Scientist: The target is bacterial DNA polymerase subunit beta: MNKSEALRFFEEHRQVLVGRFGIKRLALFGSVVRDQADKDSDLDVLVEFEPGNPYRRYFDLLFYLEDQLHCPIDLVCADAVRPQILPYIEKEALYVA

The starting nanobody, numbered sequentially along its chain, is: QVQLVQSGGGLVQAGGSLRLSCAASVRLSDDYVVGWYRQAPGKQRELVADIEEEGKVYYADSGKGRFTISRDNAKNTVYLQMNRLKPEDTAVYYCHAFDEENAQPLAWGQGTQVTVSS

Here is the predicted structure of the unmutated complex.
Amino acid sequence: MNKSEALRFFEEHRQVLVGRFGIKRLALFGSVVRDQADKDSDLDVLVEFEPGNPYRRYFDLLFYLEDQLHCPIDLVCADAVRPQILPYIEKEALYVA
Amino acid sequence: QVQLVQSGGGLVQAGGSLRLSCAASVRLSDDYVVGWYRQAPGKQRELVADIEEEGKVYYADSGKGRFTISRDNAKNTVYLQMNRLKPEDTAVYYCHAFDEENAQPLAWGQGTQVTVSS
Repeated sequence: MNKSEALRFFEEHRQVLVGRFGIKRLALFGSVVRDQADKDSDLDVLVEFEPGNPYRRYFDLLFYLEDQLHCPIDLVCADAVRPQILPYIEKEALYVA
Repeated sequence: QVQLVQSGGGLVQAGGSLRLSCAASVRLSDDYVVGWYRQAPGKQRELVADIEEEGKVYYADSGKGRFTISRDNAKNTVYLQMNRLKPEDTAVYYCHAFDEENAQPLAWGQGTQVTVSS
């Protein structure tokens, strides 16, 4: 999965992602964003859910992305990122929703 | 770092039973939800059952009435008892631990094959 393919998918599916999974913000980061991904690379996704318990929405979103993209997904909840690491992720993050 | 080691599984005839085990390298406290998921060839991975804080359980329709999830805190292990197995239960089964307090996925087990012959 390269950067252009990922951005196209998220642009086309933005309404479904936001509406179905209760997403406040969604971003891509990692090797795909840096144009350093190969076909075996994970797609790194940062998600911030609307208020509420994220458990089911996390897996619902994860399985949706895996089904649609057929690549490994590294789905990270923003609340789970260590505060000292989060600024580094946000610096490269490309928000897609 | 949480590690989940699965055991159980294998080949069984329709109508038979299997018990899957998911043993954790750390204590499975009330803060963790442990779920069993399965993936049949060509199908999306799906939730089968999970067990939450205080022992609250959920069963997906596919196994409701036939499957029982339980937790043994002394052994840091979660079990899935599968009774009256059907060929459509054939899949790779995975356990997963999710930390509800910190909104954090922790680990997947390595997967175990369940094959139900007619």

Colleague: All structures and binding outcomes here are predictions from a modeled interface and its score, not measurements.

Scientist: The first mutant changes the binder's Y to N at position 58 in CDR2 and E to L at position 100 in CDR3. The tyrosine rests against target R56, and the glutamate hydrogen-bonds to target N53. What happens?

Colleague: The pair is computed to be about neutral, so the starting design remains the parent. Binder N58 only grazes R56, while L100 settles against target Y55. The new hydrophobic contact may offset what is lost.

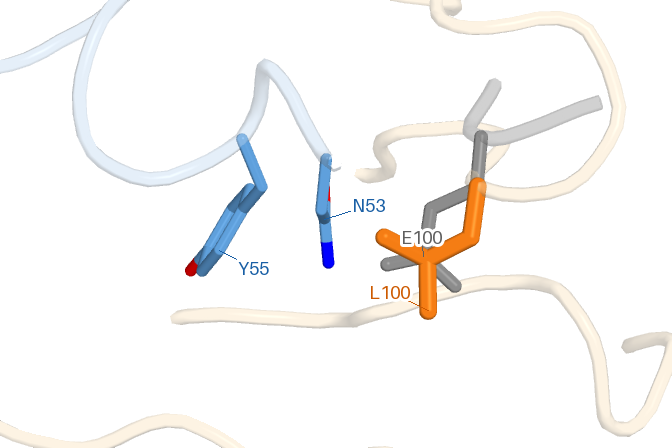
E to L at binder position 100 near target N53 and Y55, with the old side chain gray, the new one orange and target residues blue. Only one of the repeated predictions is pictured each time, with dashes for its possible hydrogen bonds; the text follows the consensus of the predictions, so the two can differ.

Scientist: What about D to E at position 50? This CDR2 aspartate lies against target Y55, hydrogen-bonds to it and forms a salt bridge with target R56.

Colleague: That mutant is inferior by the score, and its binding pose is uncertain. The charge is unchanged, so the extra methylene probably carries the carboxylate past the spot where it can serve both partners.

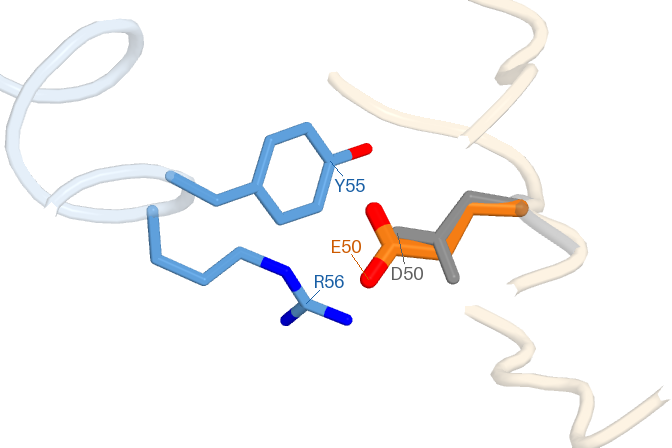
D to E at position 50, laid onto the parent's pose, with target Y55 and R56.

Scientist: In CDR3, take H to Y at position 96 and F to L at position 98. The histidine touches target F59, and the phenylalanine sits among target Y55, Y58 and F59.

Colleague: The combination is computed to be unfavorable, with no reliable pose. Tyrosine could crowd position 96, or leucine could cover the target's rings less well than phenylalanine does.

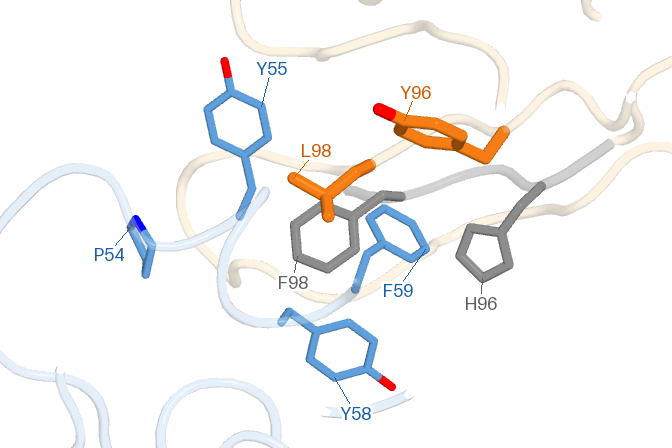
H to Y at position 96 and F to L at position 98, with target P54, Y55, Y58 and F59.

Scientist: And E to D at position 100 with N to W at position 102? E100 has its hydrogen bond to target N53, while N102, also in CDR3, only brushes target D79 and A80.

Colleague: By the score this is inferior, and the binder cannot be placed with confidence. Aspartate may fall short of N53, or tryptophan may disturb the loop, but neither explanation is established.

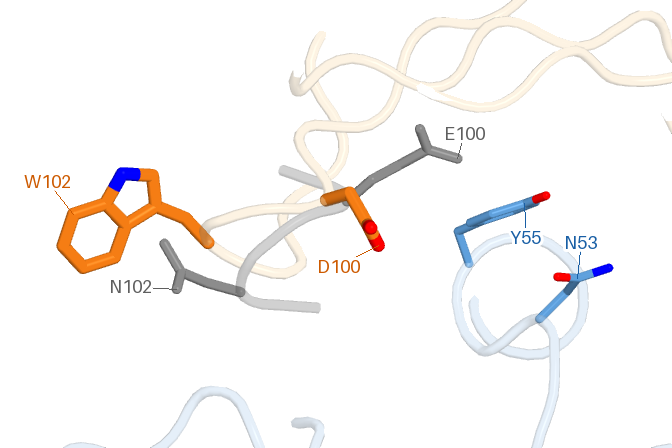
E to D at position 100 and N to W at position 102, with target N53 and Y55.

Scientist: Suppose we change E to Q at position 52 and H to F at position 96. E52, in CDR2, has no lasting contact with the target, and H96 leans on target F59.

Colleague: This mutant is superior by the score and becomes the parent. F96 touches both Y55 and F59, while Q52 still has no regular partner. Elsewhere, binder A103 meets target P54 and C77, and framework Q44 hydrogen-bonds to target D67, though binder Y37 loses its hydrogen bond to Y55. Either the added ring contact or the removal of a negative charge could be responsible.

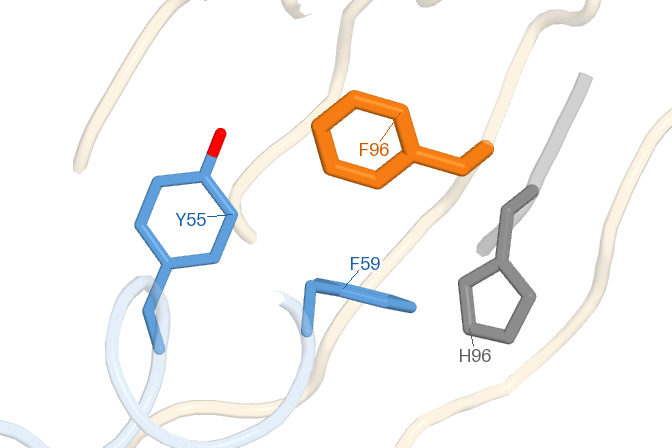
H to F at position 96, with target Y55 and F59.

Scientist: From there, how do V to E at position 33 and E to R at position 100 fare? The valine, in CDR1, sits against target Y55, and E100 still bonds to target N53.

Colleague: They are computed to be unfavorable. E33 makes only glancing contact with Y55 and R56, R100 lies on Y55, and binder A103 leaves target P54 and C77. A carboxylate may be a poor substitute for valine beside an aromatic ring, although the arginine could also contribute.

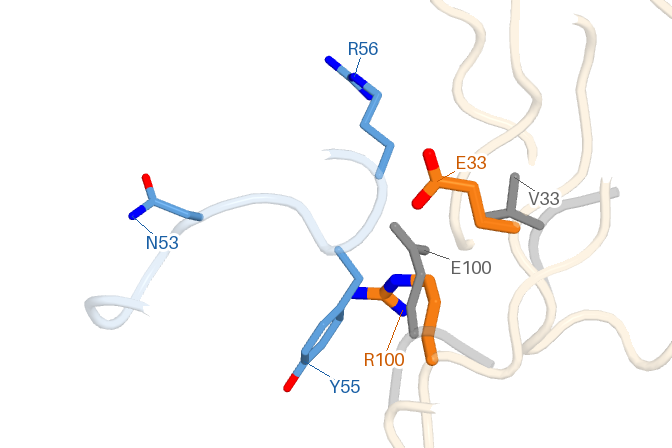
V to E at position 33 and E to R at position 100, with target N53, Y55 and R56.

Scientist: What does A to S at position 103 do? That CDR3 alanine nestles against target P54 and C77.

Colleague: The change is computed to be favorable, and the parent now carries it. Serine gives up P54, keeps C77 and hydrogen-bonds to target D79. Its hydroxyl likely offers the carboxylate a partner while adding little bulk.

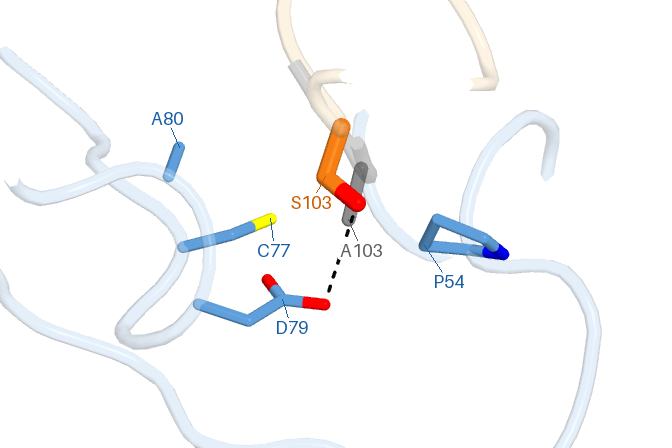
A to S at position 103, with target P54, C77, D79 and A80.

Scientist: Consider F to W at position 96 and F to Y at position 98. Both phenylalanines touch target Y55 and F59, and F98 also reaches target Y58.

Colleague: The result is inferior by the score. The new rings keep those partners, and binder Q52 gains a hydrogen bond to Y55. In the framework, however, Y37 loses target F59 and Q44 loses target D67, which forms a salt bridge with binder R45 instead. Larger rings may displace their neighbors.

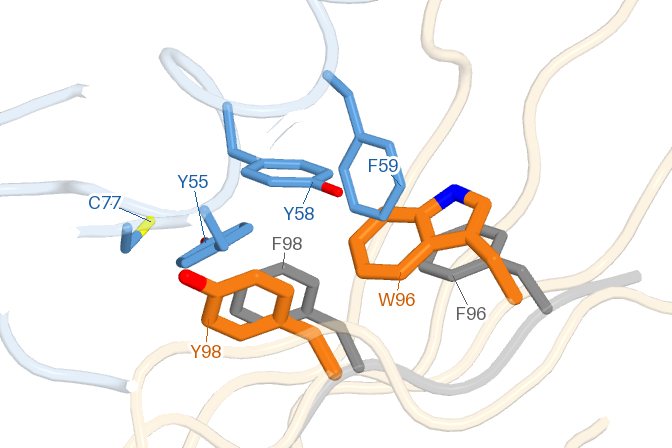
F to W at position 96 and F to Y at position 98, with target Y55, Y58, F59 and C77.

Scientist: How about V to W at position 33, where the valine contacts target Y55?

Colleague: It is computed to be strongly unfavorable, and no dependable pose emerges. The space beside Y55 probably suits a compact side chain and cannot hold an indole.

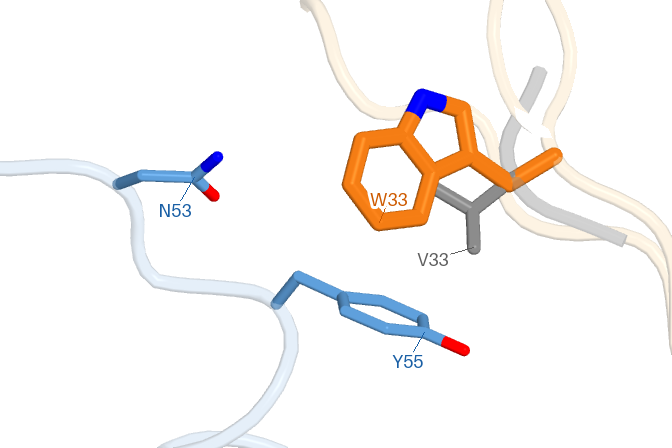
V to W at position 33, with target N53 and Y55.

Scientist: Take V to R at position 57 and S to V at position 103. V57, in CDR2, makes no consistent target contact, while S103 touches target C77 and bonds to target D79.

Colleague: That mutant is inferior to the parent by the score. R57 finds no steady partner either. V103 touches target P54, Y58 and C77 but cannot hydrogen-bond to D79, and binder Q44 parts from target D67. The extra nonpolar contact may not repay those losses, though the arginine's role is unknown.

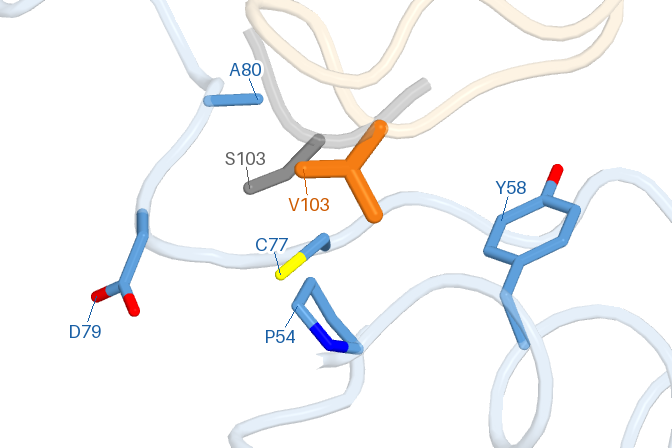
S to V at position 103, with target P54, Y58, C77, D79 and A80.

Scientist: What of F to W at position 98 alone, amid target Y55, Y58 and F59?

Colleague: The change is computed to be unfavorable. Tryptophan reaches the same rings, and binder D50 and Y58 gain contact with target R56. But binder S103 loses target C77, and Q44 loses its hydrogen bond to target D67. This suggests that the larger ring fits only by nudging other parts of the interface.

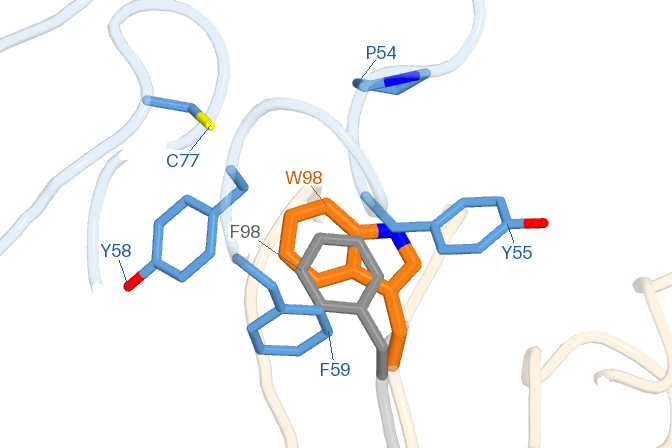
F to W at position 98, with target P54, Y55, Y58, F59 and C77.

Scientist: And F to I at position 98 with E to F at position 100? F98 has those same aromatic neighbors, and E100 touches and hydrogen-bonds to target N53.

Colleague: By the score, the pair is inferior. The binder shifts, with I98 retaining only target Y58 and F100 spreading over target Y55, Y58 and C77. Binder S103 loses C77. A ring at 100 apparently does not make up for the one removed at 98.

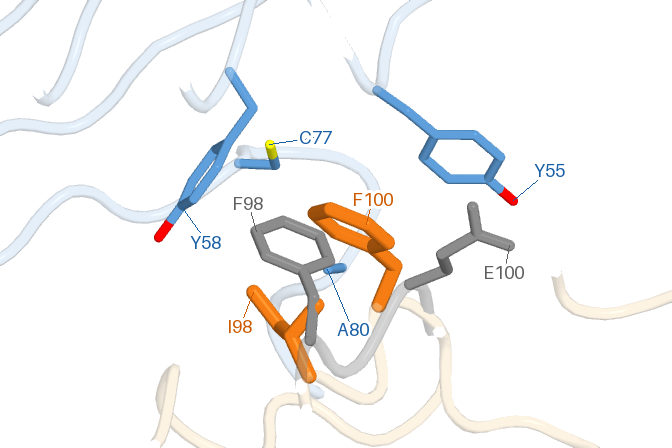
F to I at position 98 and E to F at position 100, with the old binder laid onto the new pose near target Y55, Y58, C77 and A80.

Scientist: Now take E to L at position 100 and P to F at position 105. The glutamate bonds to target N53, and the CDR3 proline rests on target Y58 and F59.

Colleague: Together they are computed to be favorable, giving a new parent. F105 keeps Y58 and F59, while L100 only skims target N53, P54 and Y55. Binder S103 loses its hydrogen bond to target D79, so the predicted gain does not need it. Phenylalanine plausibly covers the target's rings more fully than proline, but neither change is tested alone.

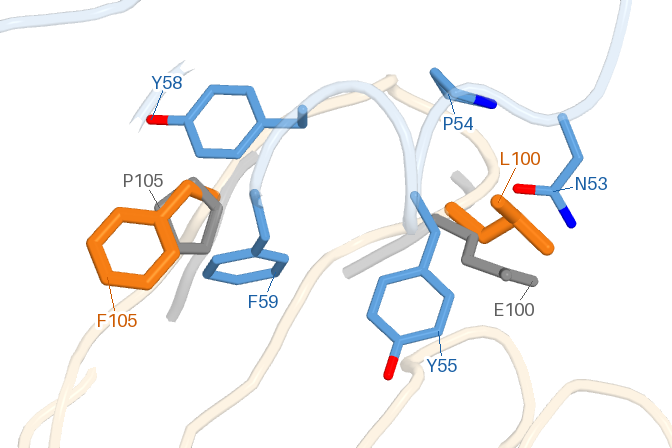
E to L at position 100 and P to F at position 105, with target N53, P54, Y55, Y58 and F59.

Scientist: What follows from F to V at position 98 and N to K at position 102? F98 now touches target P54, Y55, Y58 and F59, while N102 just grazes target D79 and A80.

Colleague: This mutant is far inferior by the score and lacks a trustworthy pose. Valine probably leaves a gap in the aromatic cluster, consistent with the leucine and isoleucine mutants, although an effect of the lysine cannot be excluded.

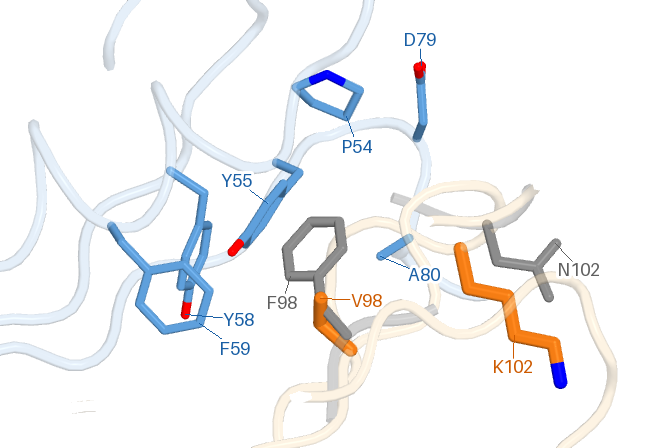
F to V at position 98 and N to K at position 102, laid onto the parent's pose, with target P54, Y55, Y58, F59, D79 and A80.

Scientist: How do S to V at position 103 and Q to P at position 104 compare? These CDR3 neighbors contact target C77 and A80, respectively.

Colleague: They are computed to be unfavorable. The pose moves, and neither new residue stays in contact with the target. Binder F105 loses target F59 and picks up V76, while binder F98 loses target P54. A branched residue followed by proline may force the loop into a less suitable shape.

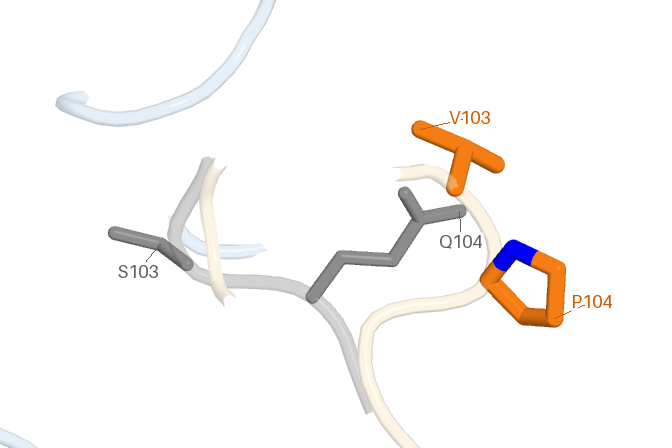
S to V at position 103 and Q to P at position 104, with the old binder laid onto the new pose.

Scientist: What about F back to H at position 96, where the phenylalanine lies against target Y55 and F59?

Colleague: Histidine is superior by the score and is kept. It touches both rings and adds a hydrogen bond to Y55, so its compact, polar ring likely suits the tyrosine hydroxyl. The earlier gain may therefore owe more to Q52 than to F96, though the loop has changed since then.

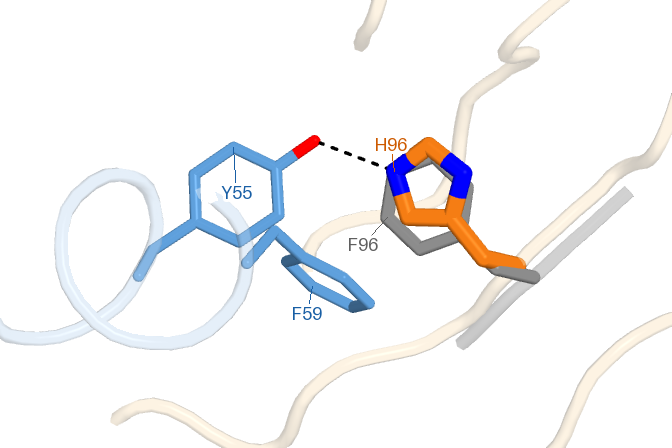
F to H at position 96, with target Y55 and F59.

Scientist: Which design is best overall?

Colleague: That last mutant, which is far superior to the start by the score and has a confidently predicted interface. It carries E to Q at position 52, E to L at position 100, A to S at position 103 and P to F at position 105.

Its sequence is: QVQLVQSGGGLVQAGGSLRLSCAASVRLSDDYVVGWYRQAPGKQRELVADIQEEGKVYYADSGKGRFTISRDNAKNTVYLQMNRLKPEDTAVYYCHAFDLENSQFLAWGQGTQVTVSS

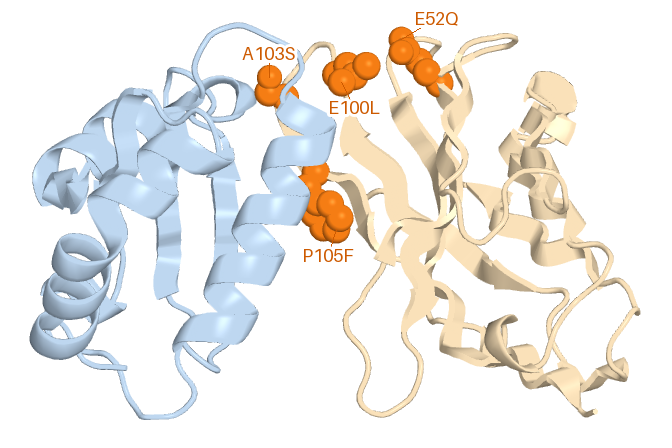
The final complex, with the target pale blue, the binder pale orange and side chains that differ from the start shown as orange spheres.

Scientist: So what does this target want from a binder?

Colleague: The predictions favor covering the target's helical aromatic patch, Y55, Y58, F59 and F63, with rings of the right size. That means phenylalanine at binder position 98, probably phenylalanine at 105, and histidine at 96 for both packing and hydrogen bonding. Framework Y37 and W108 cover F59 and F63, while binder R45 pairs with target E66 and D67, though these framework positions are never varied.

Around that patch, the predictions favor compact valine at 33 against target Y55, short aspartate at 50 bridging target Y55 and R56, and small serine at 103 beside target C77. Q52 and L100 accompany gains without clear contacts to explain them. They disfavor tryptophan at 33 or 98 and glutamate at 50. On the weaker evidence of paired changes, they also argue against larger rings at 96, aliphatic residues at 98, valine at 103 and proline at 104.